Client: My target is a MarR family transcriptional regulator, the 2-MHQ and catechol-resistance regulon repressor from Verrucomicrobiota, or possibly one domain of it: MATERTPDGARLYLLLWRAFKSFEAIDRASIQALGFRNLSDFAVLEIVYHKGPQPVNTIGRKVYLTSGSITTAVHRLERQGLVRRTPCPDDRRVVYVDLTDEGRRVIREAFASHNARLDGAFHALDPGERQQLAALLRKAGHAAAAWSEAEPRVEE

The starting design is a 67-residue minibinder: SNLSPEELAELKKALKDVEDPALLIYFAYEAAEPELSESTKKYIEAVLEPMYKVSQAIEAIINKAEQ

Where does it sit?

Consultant: The structures and binding effects here are all computed, not measured. The binder's first helix lies across target helices bearing R28, L39, F42 and A43. Both binder helices meet the target's loop from Y64 to T66.

Client: What happens with D20V in the binder's first helix?

Consultant: Predicted affinity decreases. D20 forms a salt bridge with target R28 and rests against target L39. Valine has no charge to offer the arginine and only grazes the leucine, so the lost pairing is the likely cost. We keep D20.

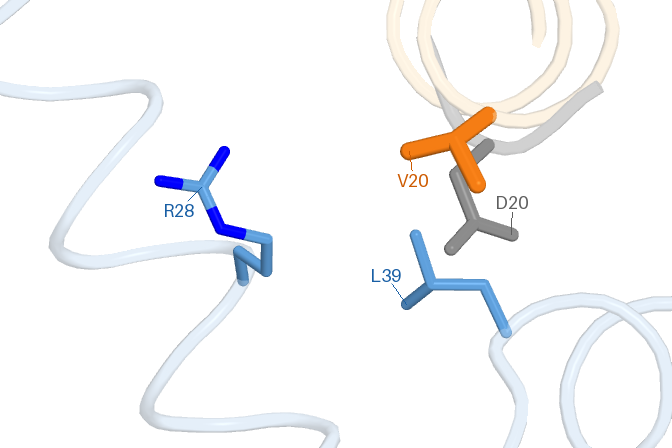
D20V beside target R28 and L39, with the old side chain gray, the new one orange and the target's residues blue. These views use one predicted model apiece and draw its polar contacts as dashes; some don't hold up in repeat predictions, and the text doesn't count them.

Client: And A31I, further along that helix?

Consultant: The predicted effect is positive. Alanine makes no lasting contact, whereas isoleucine reaches target F111 and N115, and binder F27 also settles against target L39. The larger hydrophobic side chain probably covers surface that a methyl group leaves bare. This variant becomes the current lead.

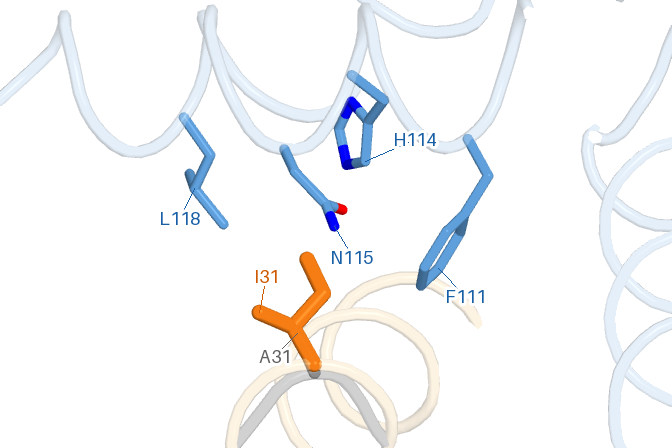
A31I with target F111, H114, N115 and L118, the old binder overlaid on the new pose.

Client: How about A14I, I31E and E49D together?

Consultant: Predicted affinity is lower than for the current lead. Glutamate at 31 gives up the packing on target F111 and N115 and sits near target D27, another negative charge. Binder D20 also loses its salt bridge. Position 14 stays clear of the target, and 49 only brushes target Y64 either way. I31E is the natural suspect, though it is not isolated.

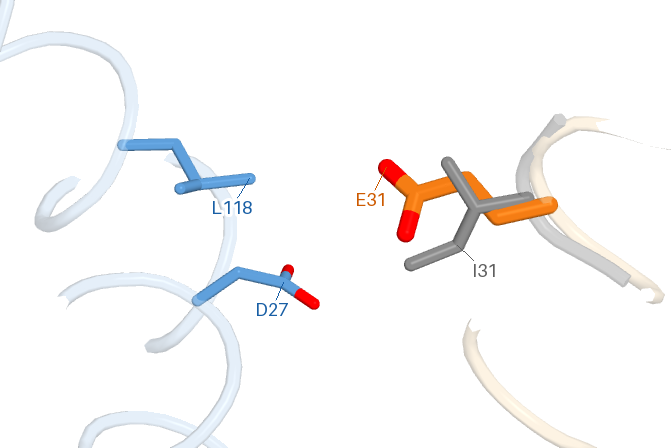
I31E with target D27 and L118, the old binder overlaid on the new pose.

Client: What do L15F, E19P and E49D do?

Consultant: The modelled interaction gets much weaker, and the binder cannot be placed reliably. In the current lead, E19 lies against target L65 and hydrogen bonds to target T66 and S69, while L15 and E49 are peripheral. Proline cannot make those side-chain bonds and tends to distort helices. That may explain the drop, but the other changes could contribute.

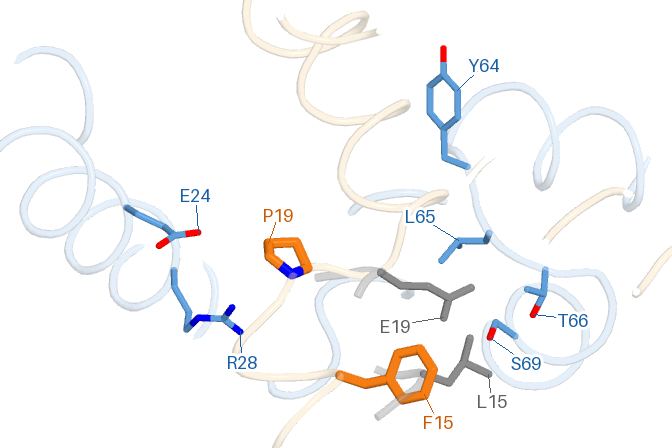
E19P and L15F overlaid on the earlier design's pose, with target residues including L65, T66 and S69.

Client: What about S55A, in the second helix?

Consultant: Predicted affinity is essentially unchanged. Serine and alanine both just skim target T66, so the hydroxyl seems to add little. The current lead stays, with S55.

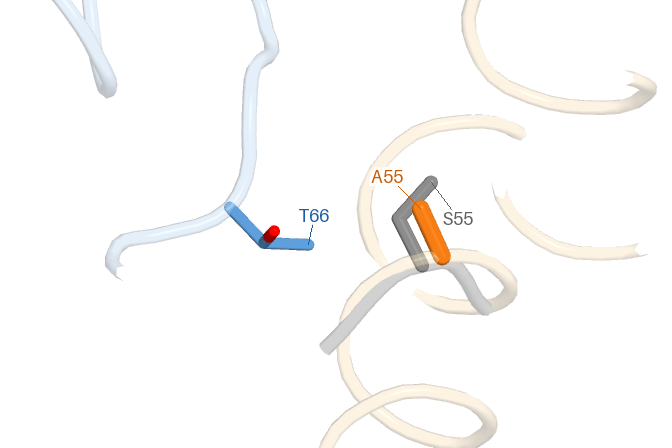
S55A beside target T66.

Client: Suppose we combine E19M, P21V and I31S?

Consultant: The predicted effect is strongly negative. Methionine lies against target L65, T66 and S69 but lacks the glutamate's hydrogen bonds. Serine at 31 loses hold of target F111 and N115, and position 21 gives up a faint contact with target E24 and R28. Polar bonding and hydrophobic packing go together, so their shares of the loss are unclear.

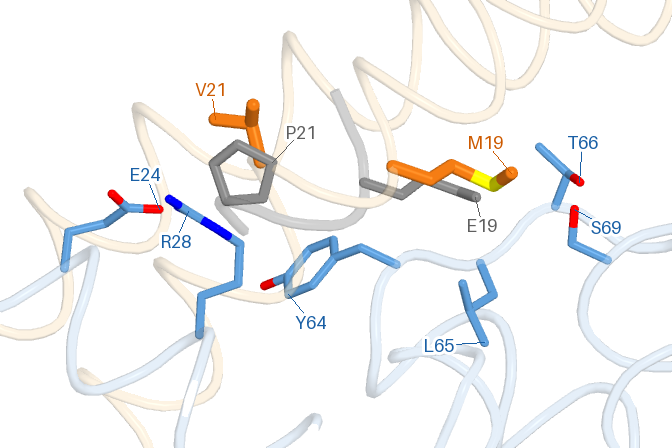
E19M and P21V with target E24, R28, Y64, L65, T66 and S69.

Client: How does Y29L fare on its own?

Consultant: Predicted affinity is lower, and the contacts do not explain why. Neither side chain steadily touches the target, and binder Y52 even gains a hydrogen bond to the backbone of target L65. Y29 may support the binder's own fold, but that is a guess.

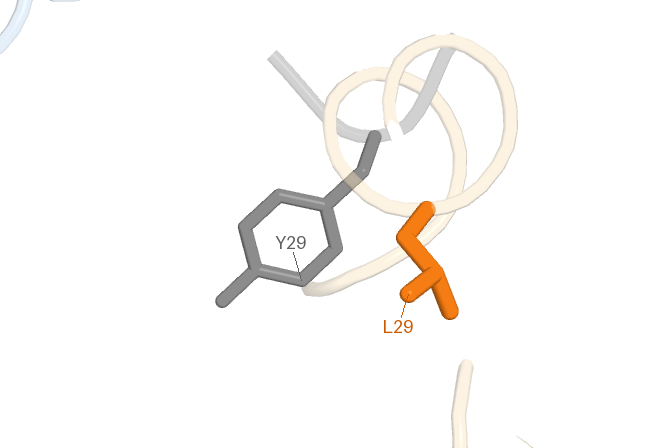
Y29L, with no target residue close enough to be drawn.

Client: And T40Y, Y52L and E59N, all in the second helix?

Consultant: Predicted affinity decreases sharply. Y52 spans target R61, Y64 and L65, while leucine misses R61. Asparagine at 59 still touches target T66 but loses the hydrogen bonds to it and to the backbone of target G68. Position 40 loses a glancing contact with target H142. The shorter side chains at 52 and 59 plausibly loosen the hold around the loop.

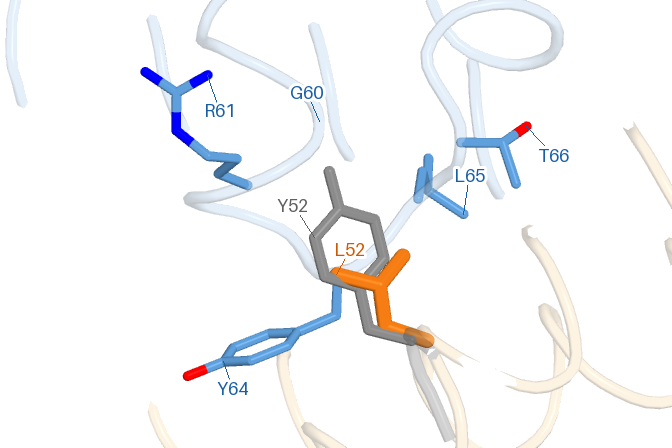
Y52L with target G60, R61, Y64, L65 and T66.

Client: What is the effect of L24A?

Consultant: The modelled interaction gets weaker. In the current lead, L24 nestles among target E24, D27, R28 and L39, whereas alanine scarcely reaches the two acids. Charged side chains have hydrocarbon stems that a leucine can lie against, and losing that fit probably outweighs the few gains elsewhere, such as binder I25 meeting target F20.

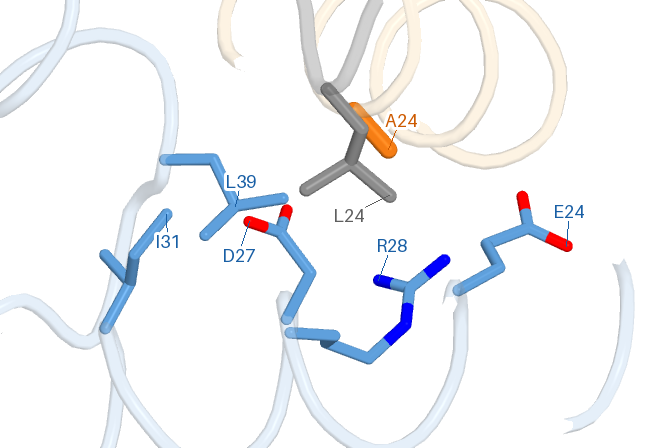
L24A with target E24, D27, R28, I31 and L39.

Client: What if D20V comes with L23V and E45M?

Consultant: Predicted affinity is far lower. The salt bridge to target R28 disappears again. L23 fits among target L39, S40, V63 and L65, but the shorter valine keeps only the leucines. Position 45 remains at the fringe of target Y64. The drop exceeds that of D20V alone, which points to L23V without ruling out E45M.

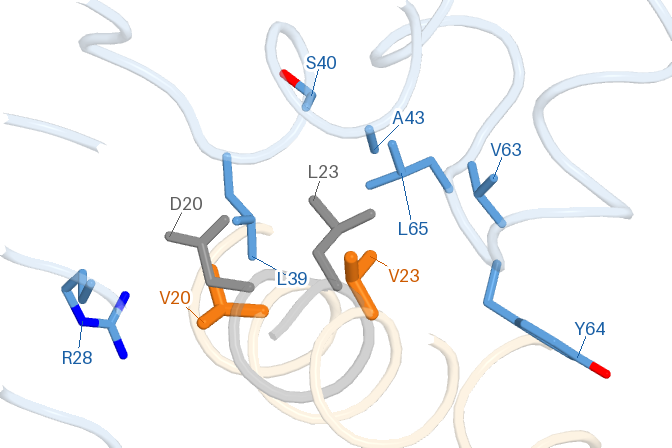
L23V and D20V with target residues including R28, L39, S40, V63 and L65.

Client: How do V18L, I31A and Y52H compare?

Consultant: They have a large negative predicted effect. Returning to alanine at 31 removes the packing on target F111 and N115. Histidine at 52 stays against target Y64 and L65 and adds a hydrogen bond to the Y64 backbone, but loses target R61. Position 18 has no stable contact either way. The new bond apparently cannot offset the lost packing.

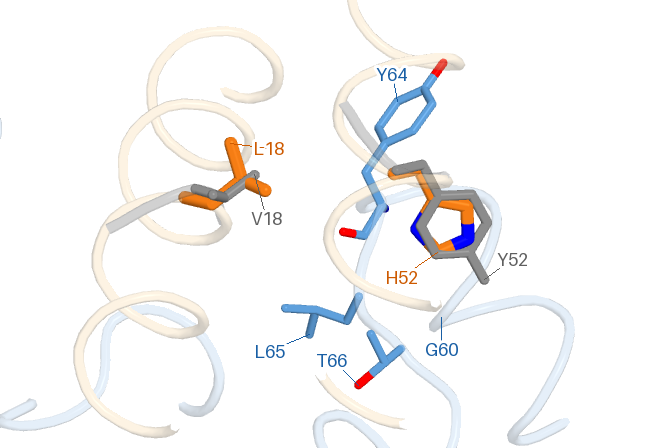
Y52H and V18L with target G60, Y64, L65 and T66, the old binder overlaid on the new pose.

Client: And D20F, L23T and E59N?

Consultant: Predicted affinity falls steeply, with no dependable binding position to inspect. Phenylalanine cannot pair with target R28 as the aspartate does, threonine is smaller and more polar than the leucine beside target L39 and L65, and asparagine has less reach toward target T66 and G68. Any of these could contribute.

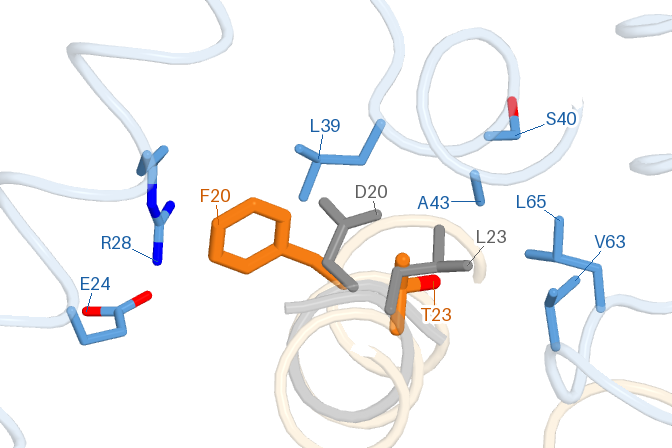
L23T and D20F with target residues including R28, L39, S40, V63 and L65.

Client: What does S55Y do?

Consultant: The modelled interaction becomes far weaker, and where the binder sits is uncertain. S55 lies at the edge of target T66. Since alanine is tolerated here, the missing serine hydroxyl is an unlikely cause. More probably, the tyrosine ring has no room against the target's loop.

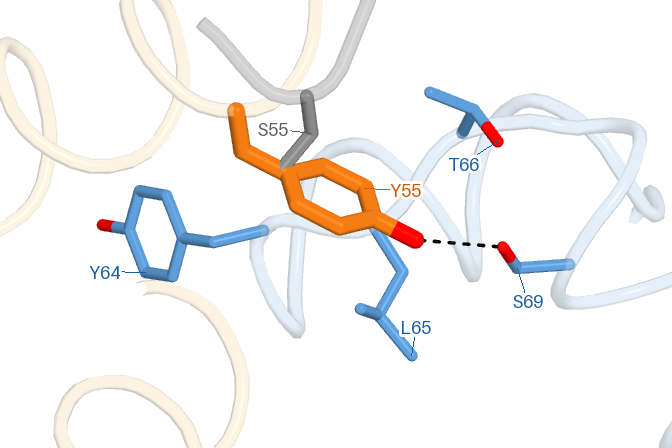
S55Y with target Y64, L65, T66 and S69.

Client: What about Y43F, I44V and V47E in the second helix?

Consultant: Predicted affinity increases. None of these positions holds a contact with the target, before or after. Binder Y26 gains packing on target Y64, while binder F27 loses target L39. The contacts give no clear explanation, and the effect may act through the binder's own structure. All three changes carry forward into the current lead.

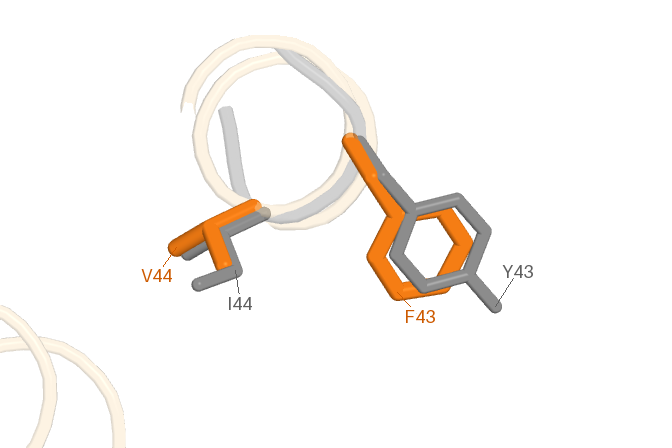
Y43F and I44V, with no target residue near enough to be drawn.

Client: How do E30I, S39E and P50K turn out?

Consultant: Predicted affinity is higher. Binder E30 sits against target E46, a like charge. Isoleucine keeps that contact without the repulsion and adds packing on target F111. Binder E39 just reaches target H142, position 50 stays off the interface, and binder L23 loses target V63. E30I offers the clearest explanation, though it is not tested alone. All three join the current lead.

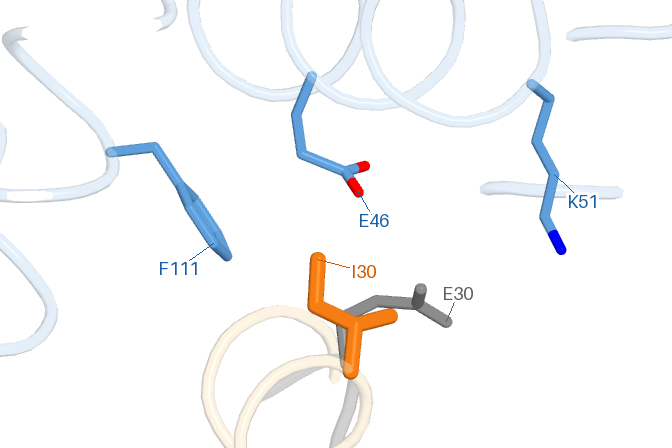
E30I with target E46, K51 and F111.

Client: And E19K, L24F and I31N?

Consultant: The predicted effect is heavily negative, and no trustworthy placement emerges. Lysine cannot accept hydrogen bonds from target T66 and S69 as glutamate can. Phenylalanine may crowd the leucine's space by target R28 and L39, and asparagine is a polar substitute beside target F111. These remain inferences, and the current lead stands.

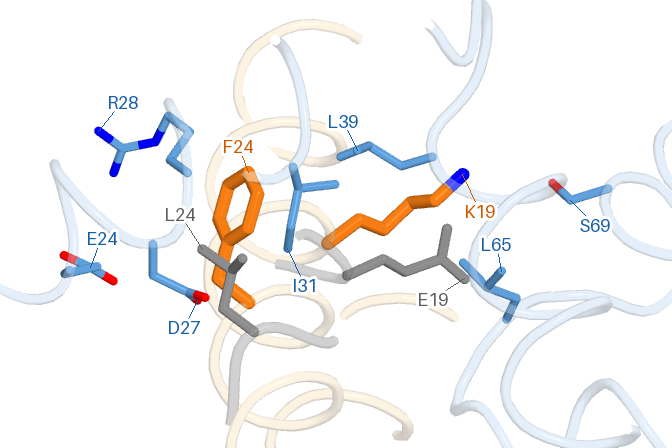
L24F and E19K with target residues including E24, D27, R28, L39, L65 and S69.

Client: Which design comes out best overall?

Consultant: The one carrying E30I, A31I, S39E, Y43F, I44V, V47E and P50K. Its predicted affinity is much higher than the starting design's, and its interface is modelled with confidence, including a hydrogen bond from binder Y26 to target E46.

Its sequence is: SNLSPEELAELKKALKDVEDPALLIYFAYIIAEPELSEETKKFVEAELEKMYKVSQAIEAIINKAEQ

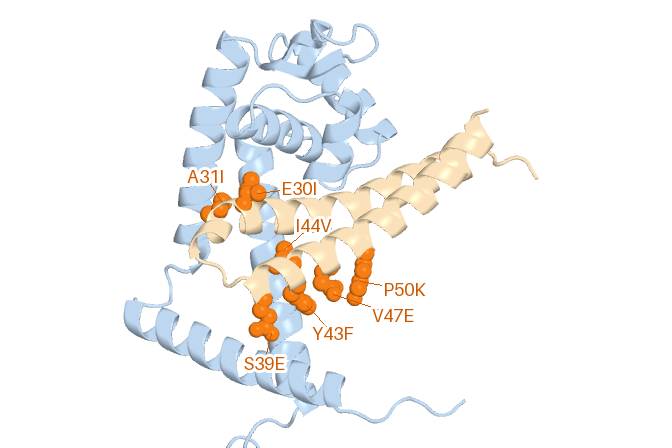
The whole final complex, with the target pale blue, the binder pale orange and side chains that differ from the start as orange spheres.

Client: So what does this target want from a binder?

Consultant: The predictions favor a hydrophobic face on the first helix, with leucines at 23 and 24 around target L39 and isoleucines at 30 and 31 against target F111. Binder Y26 and F27 also pack within this face, though neither is varied. Aspartate at 20 pairs with target R28. Around the target's loop, the predictions favor glutamates at 19 and 59 for hydrogen bonds, tyrosine at 52 for reach, and a small residue at 55. Single changes support the choices at 20, 24, 31 and 55, while those at 19, 23, 30, 52 and 59 rest on combined changes.

The predictions argue against acids facing target D27 or E46, shrinking the packing side chains, giving up the salt bridge or the glutamates' hydrogen bonds, and bulk at 55. They also favor keeping binder Y29 and the F43, V44 and E47 set, even though these make no steady contact with the target.